Biochemist: The target is a transcription factor zinc-finger domain-containing protein from Myxococcia, or possibly one domain of it: MDCPRCSVELNEIAHEDSAVQRCAECGGIWVGDAADLNKVLLHANLPALSALGGYVNADEISGMCPACNVDLVVVEGGEKRSLAYDTCESCGGIWVDGTEDEPAAELDWKGATSQVVAFFKAFAKKK

The binder is an antibody Fv, numbered sequentially along each chain, starting as: VH: QVQLVQSGAEVKKPGASVKVSCKASGYKFLSFSINWVRQAPGQGLEWMGEIFPFDGLTYYDEKFQGRVTMTRDTSISTAYMELSRLRSDDTAVYYCARGRFPGFFIPDYWGQGTTVTVSS VL: DIQMTQSPSFLSASVGDRVTITCRASQSIGKLLAWYQQKPEKAPKRLIYKASKLDSGVPSRFSGSGSGTEFTLTISSLQPEDFATYYCQQAYERPWTFGQGTKLEIK

A model of the two together, with the target as the first chain:
């Protein structure tokens, strides 16, 4: 699986039945199973994706799905729709961009999921 | 590869209920929504509601609120739509269709349809 | 609720014709619109999503355009297998709504 931003190979971070893929170059995270993302969100006392909403931006071309090699779709949210994640129309996987200019070379599950939780906490703010 | 297979045709009397099943295969059932759309004879398509199999969350069209119940059994990757207090104008083909998170609906796969006939 | 209005409701055309079907939304929906083809006794088949993206396996004679409130489906050279009913559908907000349909018949 290749990073949709950097084209380098993603690194798998596994925990129990779940896994995420991380780019060591940009710090972005791919969650190939939306059910795994929902578990992470619910554990952090956030709503599952079904309740978070968001606005699909069909005009945006944001990269290729790491699993399916089709275009990713941009979903906007947060205050004034200022935040975005990407999702695959074919498999339903989710991409969240990294936030650091120089991301850590490696993260464990707790670090990776904390990054995803921080993003969706801001994404869930409506006003 | 992705398939949605629905239960067979049903004939009901007014006032009865009908429960249609939709068995999903070839994809991660918990990662997509299931929508129900009906089509009366010679008429257009009418969205009834959707369910998210992961958490069971549902959204119904106001027209069906109070008469429709959508459920799922995640152990067999199956969604259900039950419509109660049937009327003759509920005669239609009922389709299930795969939707997406975060709950926008552009179905890429449809079930074969289930004909429900309501007649006295 | 977002109302979707298709025009025309019925269209008679000959093989080889260029056909245009219009769909209007009662409010802006961006490009969150799909087009479906339905033949008798069959489930709808998605042709176009995001207003202009062709689904896999759909012939290149089909095209979609538009954004905001006004959208078109075009068949550049009508083939015998294209005689069907066509629906637009908005994917902007619940309840998800369809146009009333356009029945395309052979002349």
């Amino acid at each position: 699986m290749d990073c949709p931003r950097c084209s380098v190979e993603l690194n798998e971070i596994a925990h129990e039945d779940s896994a995420v893929q991380r780019c060591a170059e940009c710090g972005g995270i791919w969650v190939g199973d939306a059910a795994d993302l929902n578990k992470v969100l619910l554990h952090a006392n956030l709503p599952a994706l079904s309740a978070l909403g968001g606005y699909v931006n069909a005009d945006e071309i944001s990269g290729m799905c790491p699993a399916c090699n089709v275009d990713l779709v941009v979903v906007e949210g947060g205050e004034k729709r200022s935040l975005a994640y990407d999702t695959c129309e074919s498999c339903g996987g989710i991409w969240v961009d990294g936030t650091e200019d120089e991301p850590a070379a490696e993260l464990d599950w707790k670090g990776a999921t904390s990054q995803v939780v921080a993003f969706f906490k801001a994404f869930a703010k409506k006003k | 590869q992705v398939q949605l297979v629905q239960s067979g045709a049903e004939v009901k009397k007014p006032g009865a209920s009908v429960k249609v099943s939709c068995k999903a295969s070839g994809y991660k059932f918990l990662s997509f929504s299931i929508n129900w759309v009906r089509q009366a004879p010679g008429q257009g398509l009418e969205w009834m509601g959707e369910i998210f199999p992961f958490d069971g969350l549902t959204y119904y069209d106001e027209k069906f609120q109070g008469r429709v119940t959508m459920t799922r059994d995640t152990s067999i990757s199956t969604a259900y739509m039950e419509l109660s207090r049937l009327r003759s104008d509920d005669t239609a083909v009922y389709y299930c269709a795969r939707g997406r998170f975060p709950g926008f609906f552009i179905p890429d796969y449809w079930g074969q349809g289930t004909t429900v006939t309501v007649s006295s | 609720d977002i109302q979707m209005t298709q025009s025309p409701s019925f269209l008679s055309a000959s093989v080889g014709d260029r056909v245009t079907i219009t769909c209007r939304a009662s409010q802006s929906i961006g490009k969150l619109l799909a087009w479906y083809q339905q033949k008798p006794e069959k489930a709808p088949k998605r042709l176009i999503y995001k207003a202009s993206k062709l689904d896999s396996g759909v012939p290149s004679r089909f095209s979609g355009s538009g954004s905001g409130t006004e959208f078109t489906l075009t068949i550049s050279s009508l083939q015998p297998e294209d005689f069907a009913t066509y629906y637009c559908q908005q994917a902007y907000e619940r309840p998800w709504t369809f146009g009333q349909g356009t029945k395309l018949e052979i002349k």

Where does it sit?

Structural biologist: VH meets the target's Asp33, the helix after it and the loop around Ser50. Its third loop reaches target Val56, Val75 and Glu89, while VL lies by target Ala58, Asp71 and Glu89. All structures and outcomes here are computed, so each verdict reflects a model's score rather than a measurement. Every round is built on and compared with the baseline, the best design so far.

Biochemist: What does threonine in place of VH Phe52 do?

Structural biologist: Predicted affinity decreases. The phenylalanine, in CDR-H2, rests against target Ser50. The threonine variant cannot be placed reliably, so its contacts are unknown.

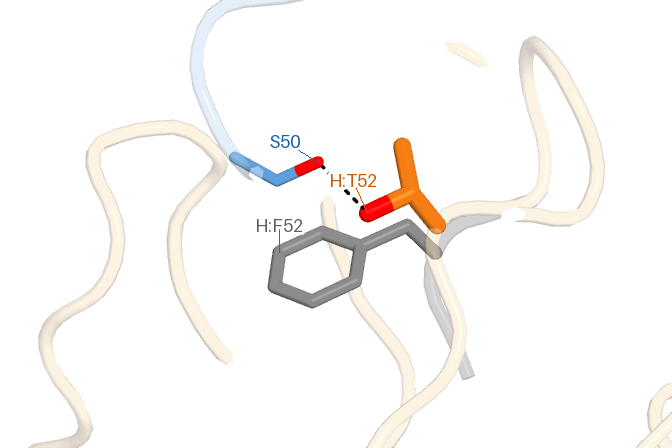
Threonine in place of VH Phe52 near target Ser50, with the old side chain gray, the new one orange and the target blue. Here and below, any dashes link polar atoms that lie close in one sampled model; the discussion ignores those that don't recur across predictions.

Biochemist: And valine in place of VH Phe52?

Structural biologist: That is also inferior by the score, again without a trustworthy pose. Valine is nonpolar, so I infer that hydrophobicity alone cannot replace the broad ring against target Ser50. Phenylalanine stays.

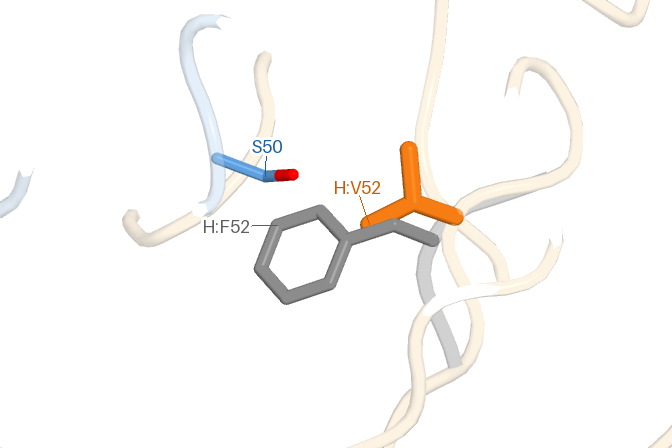
Valine in place of VH Phe52, beside target Ser50.

Biochemist: How about methionine in place of VH Ser31?

Structural biologist: It is predicted to be harmful. This CDR-H1 serine hydrogen-bonds to target Asp33. Methionine has no hydroxyl to offer, which may explain the loss, though its modelled placement is too uncertain to interpret.

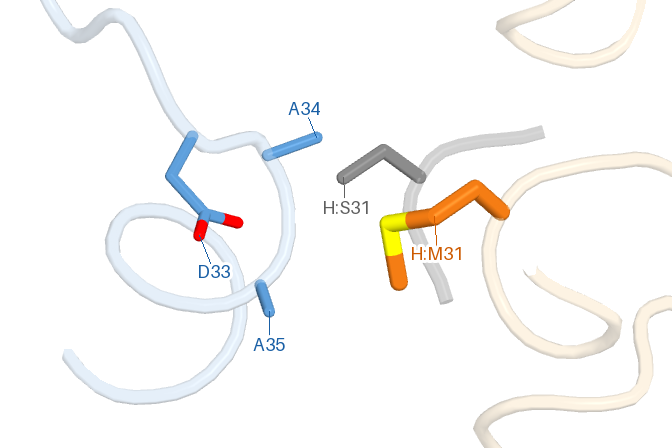
Methionine in place of VH Ser31, with target Asp33, Ala34 and Ala35.

Biochemist: What happens with serine in place of VL Gly30?

Structural biologist: Predicted affinity increases, and this becomes the baseline. The CDR-L1 glycine has no consistent contact, whereas serine hydrogen-bonds to target Asp59. A small donor seems well suited to that acidic loop residue.

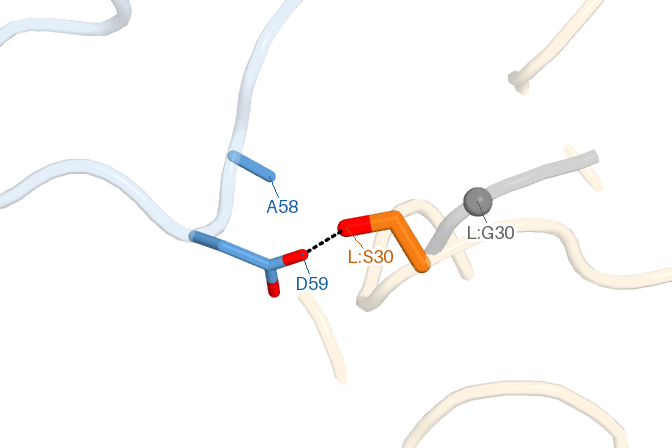
Serine in place of VL Gly30, near target Ala58 and Asp59.

Biochemist: And valine in place of VH Arg100?

Structural biologist: It is superior by the score and carries forward. The CDR-H3 arginine lies against target Glu89 and Ser90, hydrogen-bonding to their backbone. Valine keeps only the packing on Glu89, but VH Pro102 gains contact with target Thr87. Perhaps a compact side chain lets the loop settle better.

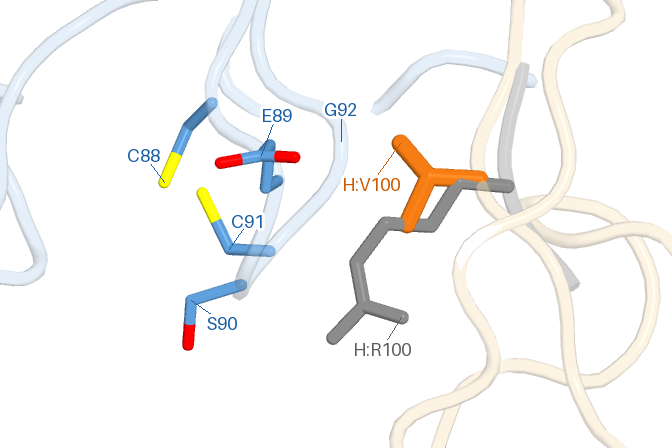
Valine in place of VH Arg100, with target Cys88 through Gly92.

Biochemist: What about valine in place of VH Phe52 together with serine in place of VH Asp55?

Structural biologist: Predicted affinity is far lower, and no dependable pose emerges. Both original residues engage target Ser50, the ring by packing and the aspartate by a hydrogen bond. Valine alone is already unfavorable, but this round cannot apportion the loss.

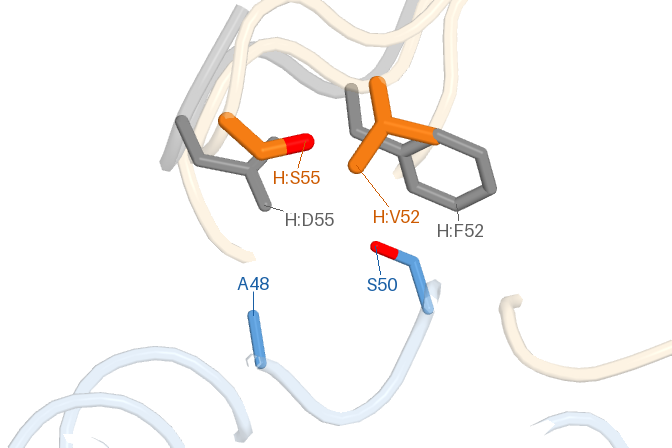
Valine and serine in place of VH Phe52 and Asp55, near target Ala48 and Ser50.

Biochemist: Suppose we have arginine in place of VH Lys28 and tyrosine in place of VH Phe101?

Structural biologist: The pair is predicted to be helpful, and both join the baseline. In CDR-H1, lysine forms a salt bridge with target Asp33; arginine bridges both Asp33 and Asp36, though it approaches the target's positive Lys39. Tyrosine keeps phenylalanine's contacts with target Ala34, Leu49 and Ser50. Elsewhere, VH Ile106 gains target Glu89, and VH Pro102 loses target Thr87. The extra bridge is a plausible cause, but neither mutation is isolated.

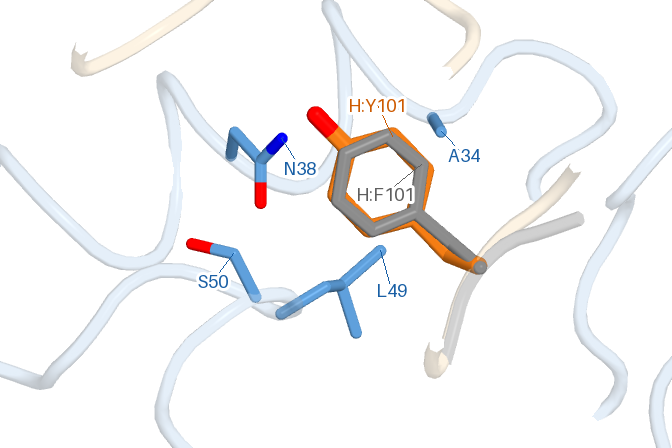
Tyrosine in place of VH Phe101, among target Ala34, Asn38, Leu49 and Ser50.

Biochemist: And tryptophan in place of VH Tyr101?

Structural biologist: Predicted affinity decreases, so tyrosine stays. Tryptophan touches the same three residues, but VH Val100, Phe104 and Ile106 lose target Gly92, Val73 and Glu89, respectively. The larger ring may displace the rest of CDR-H3.

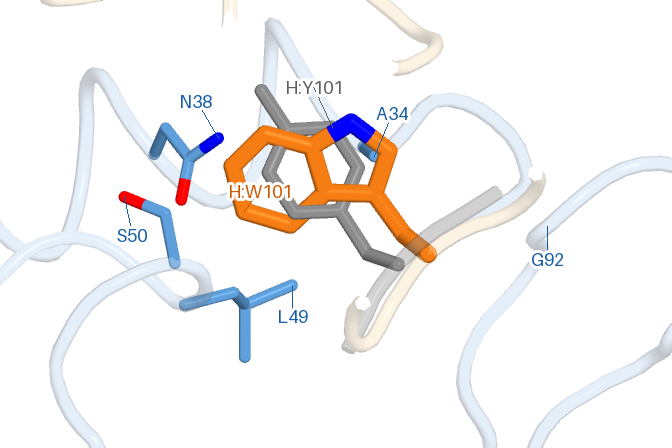
Tryptophan in place of VH Tyr101, with target Ala34, Leu49, Ser50 and Gly92.

Biochemist: What does methionine in place of VH Ile106 do?

Structural biologist: It is predicted to be harmless, with no gain to carry forward. The CDR-H3 isoleucine packs against target Glu89, while methionine only grazes it, suggesting that this contact contributes little.

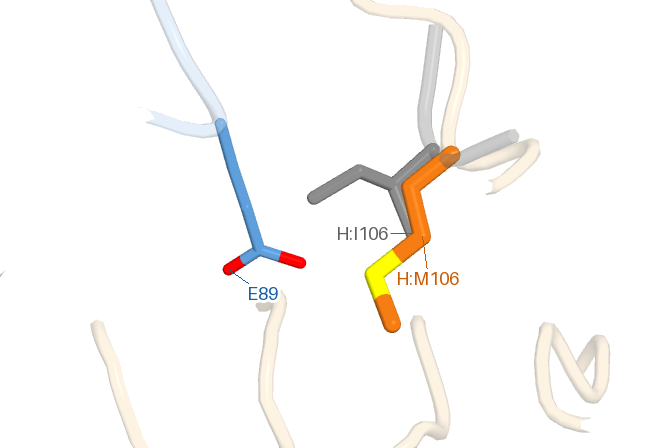
Methionine in place of VH Ile106, beside target Glu89.

Biochemist: And threonine in place of VL Lys31?

Structural biologist: Predicted affinity is about the same, and lysine stays. This CDR-L1 lysine only skims target Ala58 and Asp59, and threonine just brushes Ala58. The charge apparently does little here, despite the nearby acid.

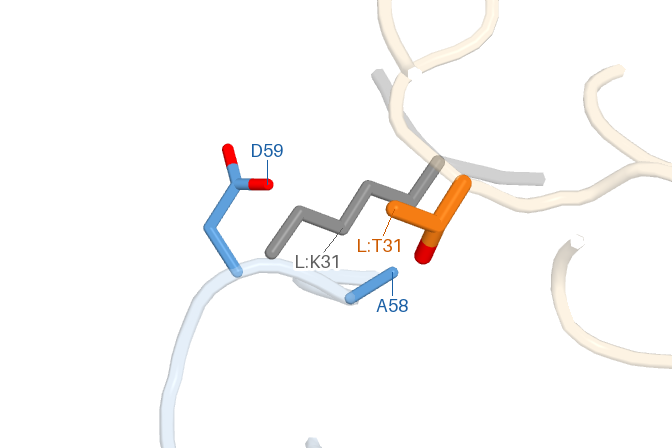
Threonine in place of VL Lys31, near target Ala58 and Asp59.

Biochemist: How about arginine in place of VH Ser31 with tyrosine in place of VH Phe52?

Structural biologist: That is far inferior by the score. Arginine trades serine's hydrogen bond to target Asp33 for one to the target's Gly32 backbone, lying against Asp33 without a salt bridge. Tyrosine still meets target Ser50. The lost bond or added bulk might matter, but either mutation could be responsible.

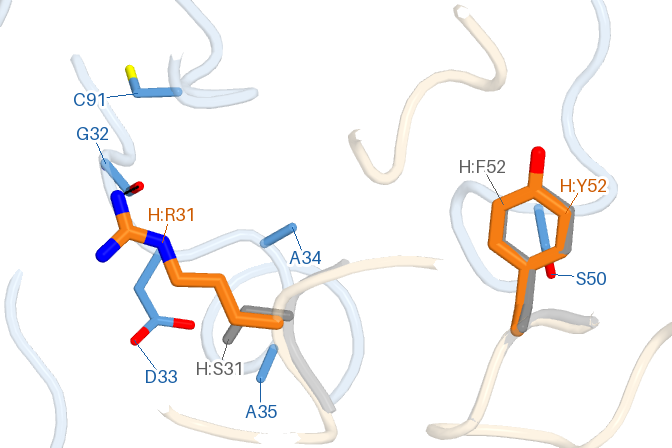
Arginine and tyrosine in place of VH Ser31 and Phe52, with target Gly32, Asp33 and Ser50.

Biochemist: What about isoleucine in place of VH Leu30 and valine in place of VL Tyr92?

Structural biologist: Predicted affinity is higher, and both enter the baseline. In CDR-H1, isoleucine packs against the target's helical Ala35, which leucine scarcely reaches. Neither residue at VL 92, in CDR-L3, makes a lasting contact, and VH Phe104 loses target Val56 and Val73. A closer fit to the helix could explain the gain, although an indirect effect from VL remains possible.

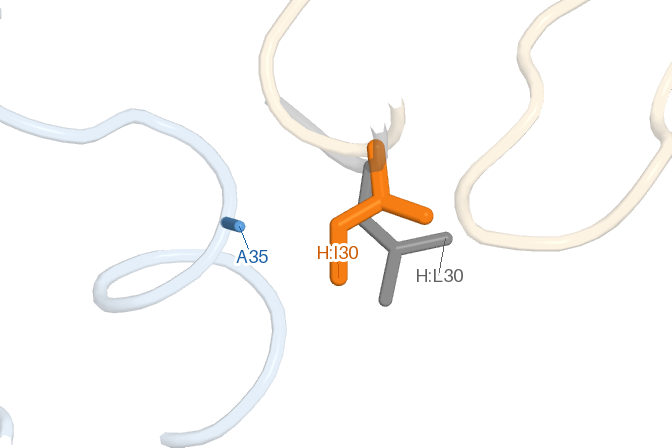
Isoleucine in place of VH Leu30, beside target Ala35.

Biochemist: And glutamine in place of VH Phe54?

Structural biologist: The score is essentially level, so phenylalanine remains. Its ring, in CDR-H2, covers target Ala35, Asn38, Lys39 and Leu42. Glutamine covers only the first two, but hydrogen-bonds to Asn38 and the Ala35 backbone, which may compensate. Meanwhile, VH Phe104 regains target Val56, and VH Pro102 and Ile106 lose target Val75 and Glu89.

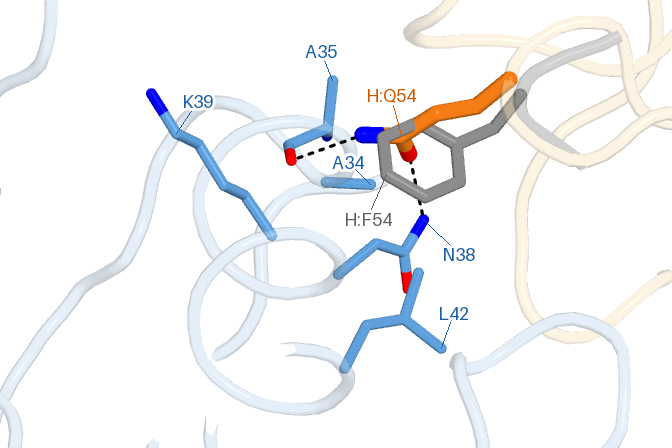
Glutamine in place of VH Phe54, with target Ala35, Asn38, Lys39 and Leu42.

Biochemist: What does serine in place of VH Asp55 do alone?

Structural biologist: Predicted affinity decreases sharply. Aspartate hydrogen-bonds to target Ser50, whereas the shorter serine hardly touches it. VH Pro102 also loses target Val75, VH Phe104 gains target Val56, and VL Tyr49 shifts from target Glu89 to Val70. I infer that the carboxylate is an important anchor.

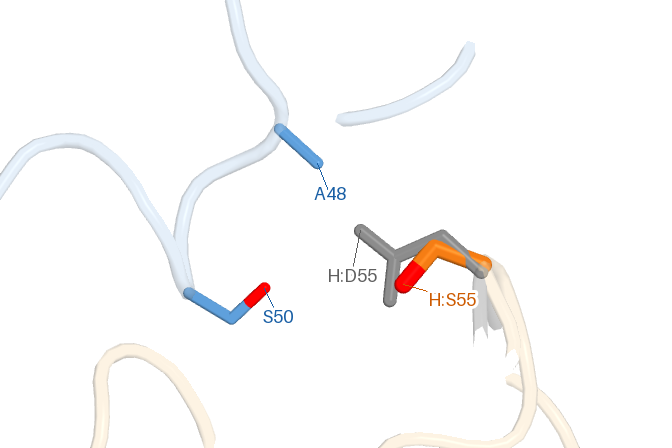
Serine in place of VH Asp55, near target Ala48 and Ser50.

Biochemist: And aspartate in place of VH Tyr101?

Structural biologist: It is predicted to be harmful. Aspartate keeps target Leu49 and Ser50 and adds a hydrogen bond to the Ser50 backbone, but loses Ala34. VH Pro102 and VL Tyr49 lose their packing too, while VH Phe104 gains target Val56. A charge probably suits this partly nonpolar patch less than a ring does.

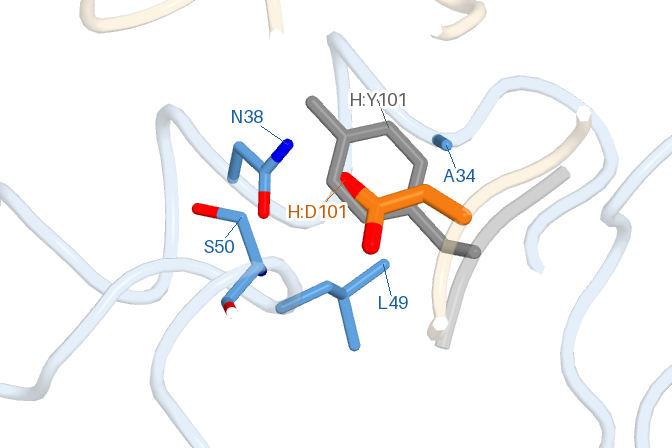
Aspartate in place of VH Tyr101, among target Ala34, Asn38, Leu49 and Ser50.

Biochemist: How about lysine in place of VH Arg28 with tryptophan in place of VH Phe104?

Structural biologist: Predicted affinity is lower. Lysine retains both salt bridges but lacks arginine's packing against target Ala35. Tryptophan keeps target Glu89 and exchanges Thr87 for Val56 and Val73. The contacts do not reveal which mutation is costly.

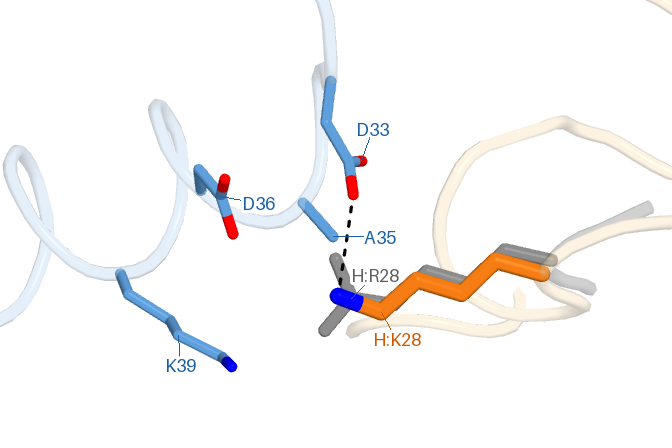
Lysine in place of VH Arg28, with target Asp33, Ala35, Asp36 and Lys39.

Biochemist: And leucine in place of VH Ile30 with tyrosine in place of VH Phe32?

Structural biologist: The pair is inferior by the score. Leucine loosens the contact with target Ala35, and where phenylalanine packs against target Cys91, tyrosine merely brushes Ser90 and Cys91. VH Phe104 gains target Val56 and Val73, but VH Val100, VH Pro102 and VL Tyr49 lose target Gly92, Val75 and Glu89. Either mutation may weaken the fit of CDR-H1.

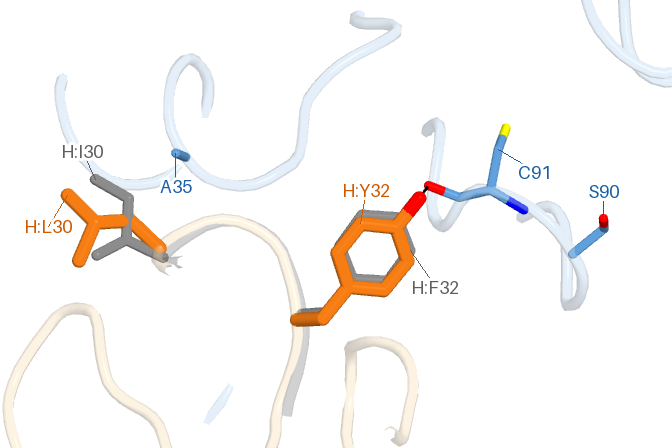
Leucine and tyrosine in place of VH Ile30 and Phe32, near target Ala35, Ser90 and Cys91.

Biochemist: Which design ranks highest overall?

Structural biologist: The one carrying VH Arg28, Ile30, Val100 and Tyr101 with VL Ser30 and Val92. Its interface is confidently modelled, and its predicted affinity is far higher than the starting design's: VH: QVQLVQSGAEVKKPGASVKVSCKASGYRFISFSINWVRQAPGQGLEWMGEIFPFDGLTYYDEKFQGRVTMTRDTSISTAYMELSRLRSDDTAVYYCARGVYPGFFIPDYWGQGTTVTVSS VL: DIQMTQSPSFLSASVGDRVTITCRASQSISKLLAWYQQKPEKAPKRLIYKASKLDSGVPSRFSGSGSGTEFTLTISSLQPEDFATYYCQQAVERPWTFGQGTKLEIK

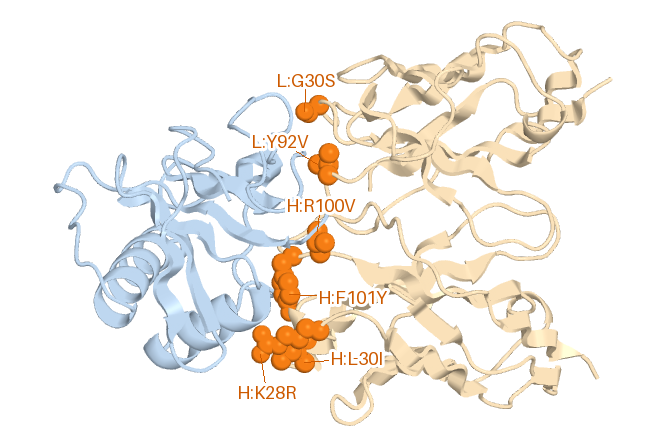
The final complex, with the target pale blue, the binder pale orange and side chains that differ from the start as orange spheres.

Biochemist: So what does this target want from a binder?

Structural biologist: The predictions favor surrounding target Ser50 with a carboxylate at VH 55, phenylalanine at VH 52 and a single aromatic ring at VH 101. They favor small hydrogen-bond donors at VH 31 and VL 30, facing target Asp33 and Asp59, and compact valine at VH 100 against target Glu89. VH Arg28 and Ile30 appear to suit the start of the target's helix, though that evidence comes from paired mutations. VH 54, VH 106 and VL 31 tolerate the alternatives tried.

The predictions argue against serine at VH 55, small side chains at VH 52, long ones at VH 31, and tryptophan or aspartate at VH 101.